The target was a cupin type-2 domain-containing protein from Hyphomicrobiales.

Target sequence: MKYFHRFDQMEQFAFGPKVTSSFGAKVPGQRMILGLAKKAPGTGSKMHKHNAEQFNYMLQGTATAIVGDEEMIIKAGDVVYMPPDVPHSITAIGDEEVIFLTVKDTFEEFRVDLVGE

Starting nanobody, numbered sequentially along the chain: QVQLQESGGGLVQPGGSLRLSCAASGSISLRGTAGWYRQVPGKERELVATILRRGDFDFADSARGRFTISRGNAKNTVYLQMNNLKPEDTAVYYCWSVDVSRINAETWGQGTQVTVSS

In silico complex, binder last:
């Protein structure tokens, strides 16, 4: 088991290119996965839901975030909480890429569904 | 192909007012998240005003209290009313929108010039 990691020395990959523009690296734990992700300007995720509980801590850029029936413009320092199976979408807006730390649980085998509007 | 079209820009004296309009055409909708950016040459675009999916709105500090944003549902339009204009409001103003059915979610207009000068 590897205890020490550096995101900038890890393999970078698309987290789900049919659903989201998120690109970065992940450290898988036994009960959760920690990732450092980026979204290119103007890109985001389609409206979707998944069975993993998720938190995002925003580090850079501006995004619009939809979670359930609520929407907010979010920026560095904001936290987004996405409970299991709650529809959500996060879009980087403007000219700056969005960077965020993301945490998902590993309680169940990951499943994701697109949600129509 | 331009699917968001701005209008209403122009030259105005300090303290004056302008109303910008944004009209969507084709398959583009302004019923979702939309708003206005502005750009001074040589600087990054600045988010000025946003109208959210459910009608709530947000403004940059520089615009709060002087600008209002509204949606014209029947015309698929968004408006920016700008009052008490100052020289520092001089910029190209861009309408923009977000479509959460797509990964490349933003659509931008071509821009309209606002000049606040004596």
């Amino acid at each position: 088991m590897k205890y020490f990691h550096r995101f900038d020395q890890m393999e970078q990959f698309a987290f789900g290119p049919k659903v989201t523009s998120s690109f970065g690296a992940k450290v898988p734990g036994q009960r959760m996965i920690l990732g450092l992700a980026k979204k290119a300007p103007g890109t985001g995720s389609k409206m979707h839901k998944h069975n993993a509980e998720q938190f995002n801590y925003m580090l850079q850029g501006t995004a619009t975030a939809i979670v359930g029936d609520e929407e907010m413009i979010i920026k560095a320092g904001d936290v987004v909480y996405m409970p299991p199976d709650v529809p959500h979408s996060i879009t980087a807006i403007g000219d700056e890429e969005v960077i965020f730390l993301t945490v998902k649980d590993t309680f169940e085998e990951f499943r994701v569904d697109l949600v129509g509007e | 192909q331009v699917q968001l079209q701005e209008s209403g820009g122009g030259l105005v004296q300090p303290g004056g007012s302008l109303r910008l309009s944004c009209a969507a055409s084709g398959s583009i909708s302004l019923r979702g998240t939309a708003g206005w950016y502005r750009q001074v040459p040589g600087k990054e675009r600045e988010l000025v005003a946003t109208i959210l999916r459910r009608g709530d709105f947000d403004f940059a500090d520089s615009a709060r209290g002087r600008f209002t944003i509204s949606r014209g549902n029947a015309k698929n339009t968004v408006y920016l009313q700008m009052n008490n204009l100052k020289p520092e409001d001089t910029a190209v103003y861009y309408c923009w929108s977000v479509d959460v059915s797509r990964i490349n979610a933003e659509t931008w207009g071509q821009g309209t010039q606002v000049t606040v000068s004596s």

All structures and binding effects described here were predicted by evaluating modelled interfaces, and none was measured.

The first trial made A105P in the binder's CDR3, a change predicted to reduce affinity sharply. In the parent sequence, A105 formed a main-chain hydrogen bond with target G42, whereas the variant could not be placed reliably on the target. Proline has no amide hydrogen to donate and restricts the backbone, and either property could have disrupted that pairing.

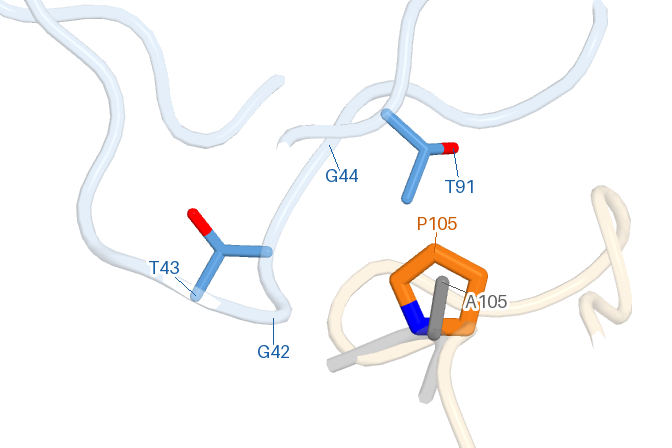
A105P is shown beside target G42, T43, G44 and T91, with the old side chain in gray, the new one in orange and target residues in blue. In every panel, a dashed line is a polar contact in that particular model; the discussion ignores those that don't recur across predictions.

With R54Y in CDR2 and I103M in CDR3, the modelled complex seemed far more loosely bound. R54 had formed a salt bridge with target D69, while I103 lay against target K18 through S21 and K46 and made a backbone hydrogen bond to G44. No dependable arrangement emerged, so the lost charge and the lost branched side chain were both plausible causes.

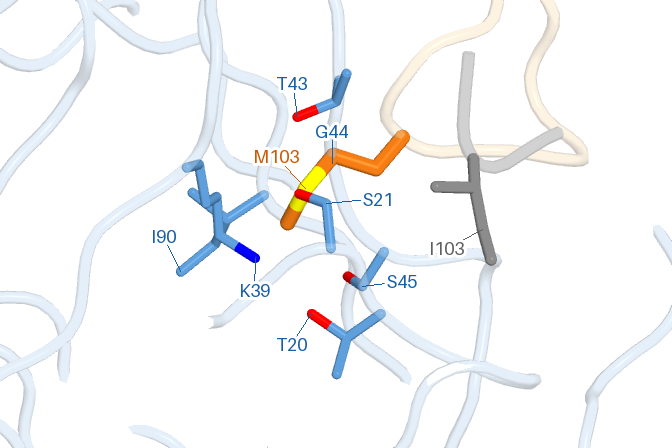
I103M is overlaid on the parent's binding position, near target T20, S21, G44 and S45.

Trial 3 combined D58L in CDR2 with V100L and A105H in CDR3, and the binder was predicted to be much looser than the parent sequence. D58 had only grazed target I73, V100 had contacted M47 and S89, and A105 had paired with G42. The variant's placement was uncertain. A bulky ring at 105 was a reasonable suspect, though its effect was not isolated.

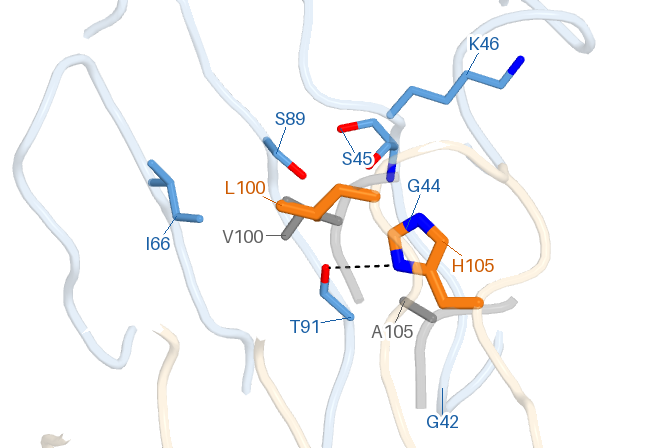
V100L and A105H are shown with target G42, G44, K46, I66, S89 and T91.

The CDR3 substitutions D99L, I103W and N104Q were together predicted to lower affinity severely. D99 had no persistent target contact and N104 merely brushed target G42 and T43, but I103 was extensively engaged. With no trustworthy complex to inspect, one could only infer that tryptophan was too large for that site, or that the neighbouring substitutions altered the loop.

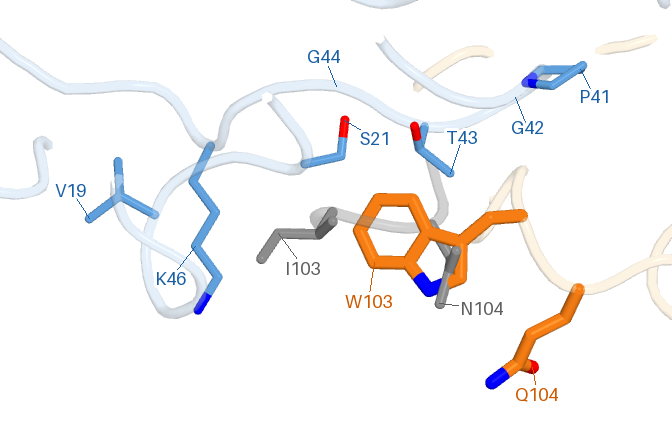
I103W and N104Q are overlaid on the parent's binding position, near target V19, S21, G42, T43 and K46.

With D99Y and E106H, both in CDR3, the complex again seemed far looser in the model, and no binding mode was well defined. E106 had paired with the backbone of target G42, contacted I93 and hydrogen-bonded to the G94 backbone. Histidine may have disturbed those interactions, although D99 could also have been shaping the loop without itself engaging the target.

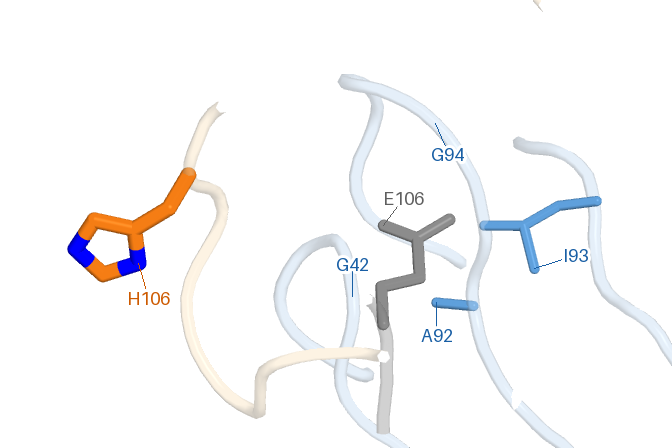
E106H is overlaid on the parent's binding position, beside target G42, A92, I93 and G94.

Trial 6 introduced R54K, D58E and V100I, leaving predicted binding about level with the parent sequence, which was retained. K54 exchanged the salt bridge to target D69 for a hydrogen bond to its backbone. The longer E58 rested against target I73, and I100 added I66 while keeping the M47 and S89 contacts. These conservative changes may simply have offset one another.

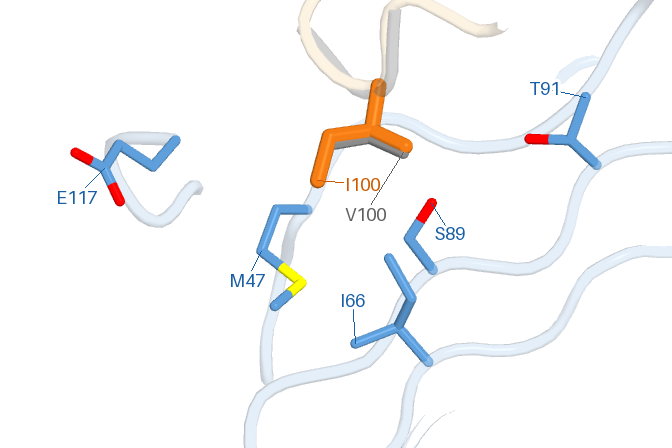
V100I is shown among target M47, I66, S89, T91 and E117.

E106G alone was predicted to be affinity-reducing. Glycine kept the main-chain bond to target G42 but gave up the packing against G42 and I93 and the hydrogen bond to G94. Framework Y37 gained contacts with target I93, while binder E44 came close to the like-charged target E96. The backbone pairing was apparently insufficient without a side chain to cover this surface.

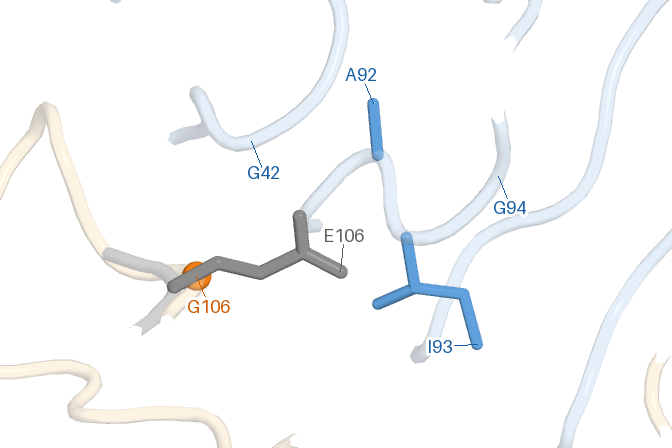
E106G is shown beside target G42, A92, I93 and G94.

With V100P, R102S and E106F in CDR3, the predicted complex seemed more loosely bound. P100 kept the backbone bond to target M47, but its packing shifted from M47 and S89 to I66, and binder V98 lost target T64. Position 102 stayed peripheral. F106 preserved the G42 and I93 contacts, though not the bond to G94. The loss could not be assigned to any one substitution.

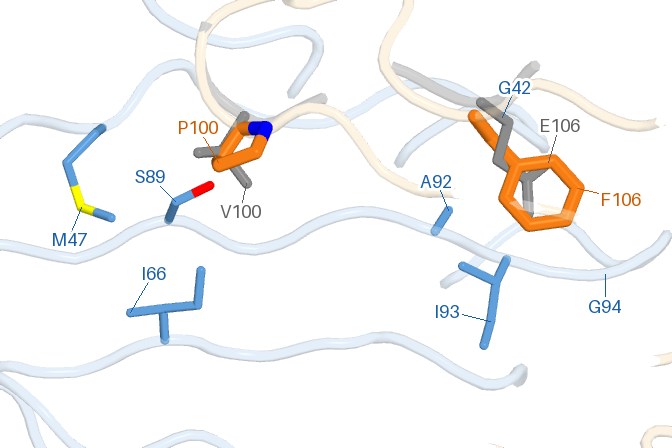
V100P and E106F are shown with target G42, M47, I66, S89, I93 and G94.

Trial 9 paired V98L with V100L in CDR3, and the binder was predicted to be on par with the parent sequence, so neither was carried forward. L98 kept target T91 and traded T64 for I93, while L100 retained only its backbone bond to M47. Framework L47 gained target I93, but R45 exchanged its D95 salt bridge for a bond to the G94 backbone, and E106 lost I93 and G94. Gains and losses seemed to balance.

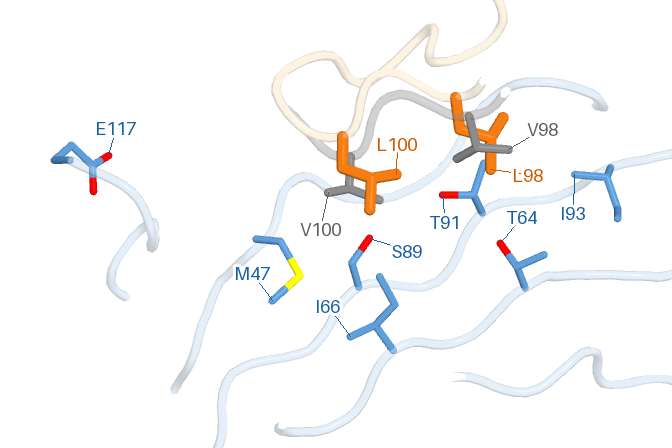
V98L and V100L are shown with target M47, T64, I66, S89, T91 and I93.

The combination of T33A in CDR1, T50R in CDR2 and A105V was predicted to weaken binding greatly, and it gave no reliable placement. Alanine removed the hydroxyl with which T33 had bonded to target E71, and arginine put a large charged group where T50 had skimmed I73. Every replacement of A105 had now accompanied a large predicted loss, although only proline was tested alone.

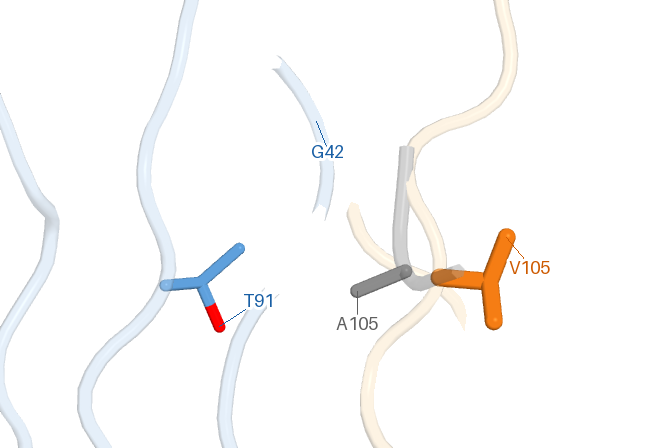
A105V is overlaid on the parent's binding position, near target G42 and T91.

With R54K and V98L, the modelled complex seemed more tightly bound, and this variant became the parent sequence. K54 kept the salt bridge to target D69 and added a hydrogen bond to its backbone. L98 reached I93 while holding T64 and T91, and binder L47 and L52 gained target I93 and M72, respectively.

The added nonpolar contact perhaps outweighed the costs: R45 lost its salt bridge to target D95, E44 approached that same acid, and E106 lost I93 and G94. Each substitution had appeared earlier in a neutral combination, so neither could take the credit alone.

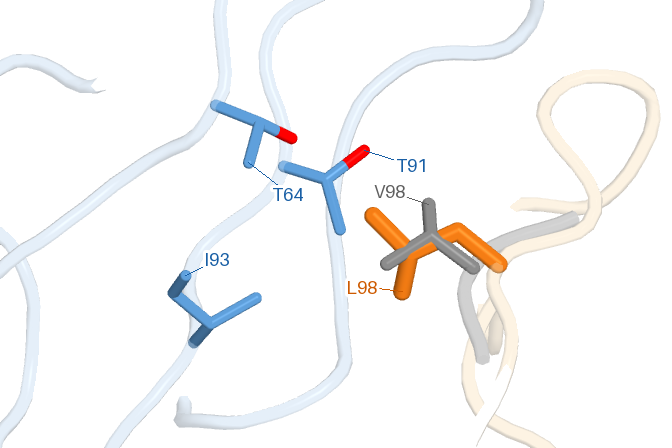
V98L is shown against target T64, T91 and I93.

Trial 12 made T33L, T50L and the CDR3 substitution S101T, and predicted binding was much weaker than for the new parent sequence. L33 contacted target T64 but could not hydrogen-bond to E71. L50 still met I73, and T101 settled against E117. Meanwhile, binder L47 lost target I93, and L52 lost M72 and I73. The larger side chains may have displaced this face of the nanobody as well as removing a polar anchor.

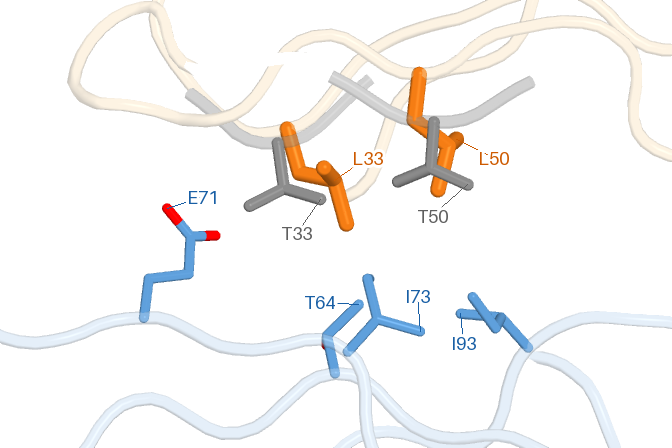
T33L and T50L are shown with target T64, E71, I73 and I93.

R53N in CDR2 with R102G in CDR3 was predicted to be a strongly affinity-reducing change, leaving the binding mode unresolved. R53 had lain against target I66 and bonded to E71 through its backbone, whereas R102 only brushed S45 and K46. The short, neutral asparagine seemed the likelier cause, but glycine could also have made CDR3 more flexible.

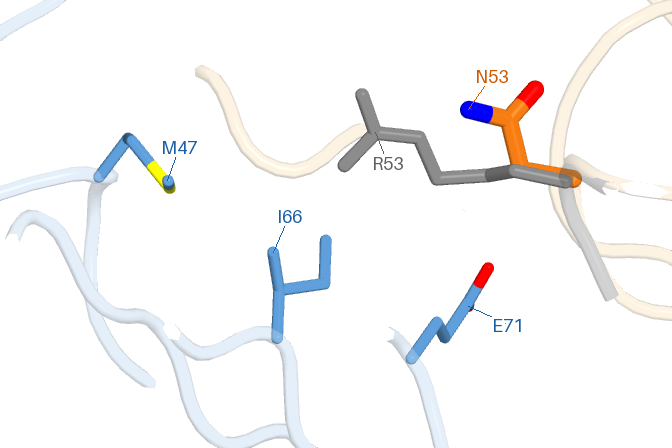
R53N is shown near target M47, I66 and E71.

With E106F alone, the predicted complex seemed more tightly bound, and the substitution was carried forward. In this parent sequence, E106 had engaged only target G42. Phenylalanine lost that backbone bond but lay against both G42 and I93. Framework Y37 gained hydrogen bonds to the backbones of target I93 and D95, although L98 lost T64 and binder R64 approached the like-charged K75.

An aromatic ring plausibly suited this nonpolar patch better than a carboxylate. Its appearance in the weaker variant of trial 8 suggested that the accompanying substitutions or the different parent sequence had mattered there.

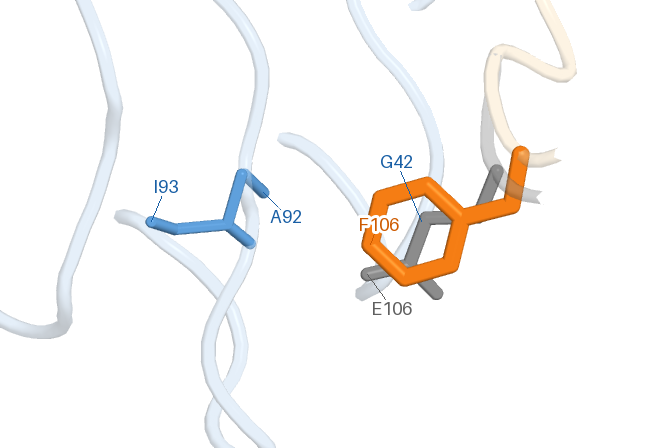
E106F is shown against target G42, A92 and I93.

Trial 15 combined G32K and A34S in CDR1 with V100L, giving a binder predicted to be tighter than the parent sequence, and all three were kept. G32 had no lasting target contact, but lysine reached target E117 and formed a salt bridge. Position 34 remained out of contact, and L100 kept the M47 backbone bond while losing the packing against M47 and S89. The new ion pair was the most evident explanation, although it was never tested separately.

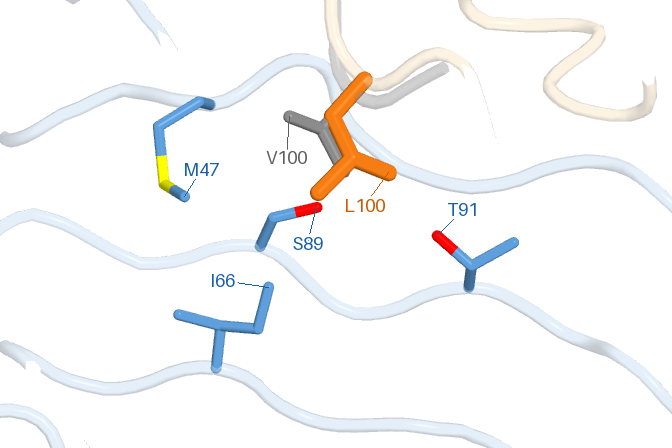
V100L is shown with target M47, I66, S89 and T91.

R53M on its own was predicted to reduce affinity and was not kept. Methionine preserved the contact with target I66 and the backbone hydrogen bond to E71, and it also lay against E71. It could not, however, form the salt bridge that R53 made with E71 in this parent sequence. That pointed to a role for arginine's charge as well as its length.

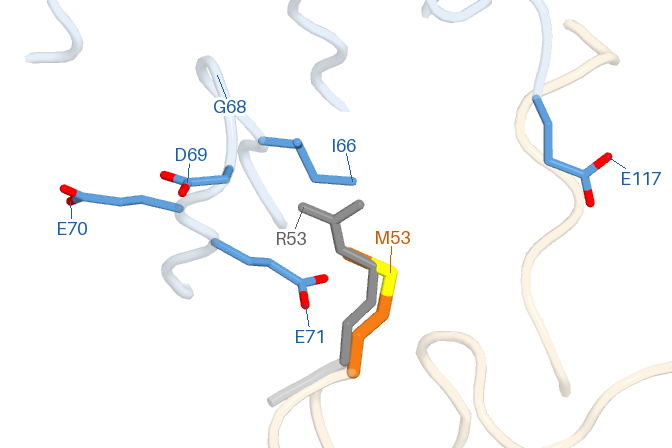
R53M is shown near target I66, D69, E70 and E71.

The best design was therefore the one from trial 15, carrying G32K, A34S, R54K, V98L, V100L and E106F. It was predicted to bind far better than the starting nanobody, with a confidently modelled interface.

Final sequence: QVQLQESGGGLVQPGGSLRLSCAASGSISLRKTSGWYRQVPGKERELVATILRKGDFDFADSARGRFTISRGNAKNTVYLQMNNLKPEDTAVYYCWSLDLSRINAFTWGQGTQVTVSS

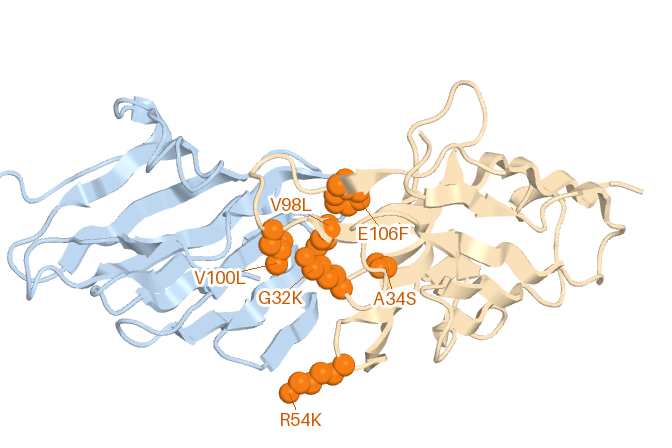
The whole final complex is shown with the target in pale blue, the binder in pale orange and the side chains that differ from the start as orange spheres.

The predictions favored a CDR3 that paired its backbone with the target, through binder positions 100, 103 and 105 to target M47, G44 and G42. They supported keeping alanine at 105 and isoleucine at 103, where it met target K18 through S21 and K46, while position 100 accepted valine, isoleucine or leucine. Around target I93, they favored nonpolar coverage from binder L47, W96, L98 and F106, with Y37 bonding to the nearby backbone.

On the target's acidic side, the models preferred positive charge: binder K32 facing E117, R53 facing E71 and K54 beside D69, though the last held only a backbone hydrogen bond in the final design. Binder T33 supplied a hydroxyl for target E71, and T50 and L52 rested against I73. The predictions argued most directly against proline at 105, glycine at 106 and a neutral side chain at 53. With less certainty, because those substitutions came in groups, they also disfavored bulk at 105 and the replacement of T33, T50, D99 or I103.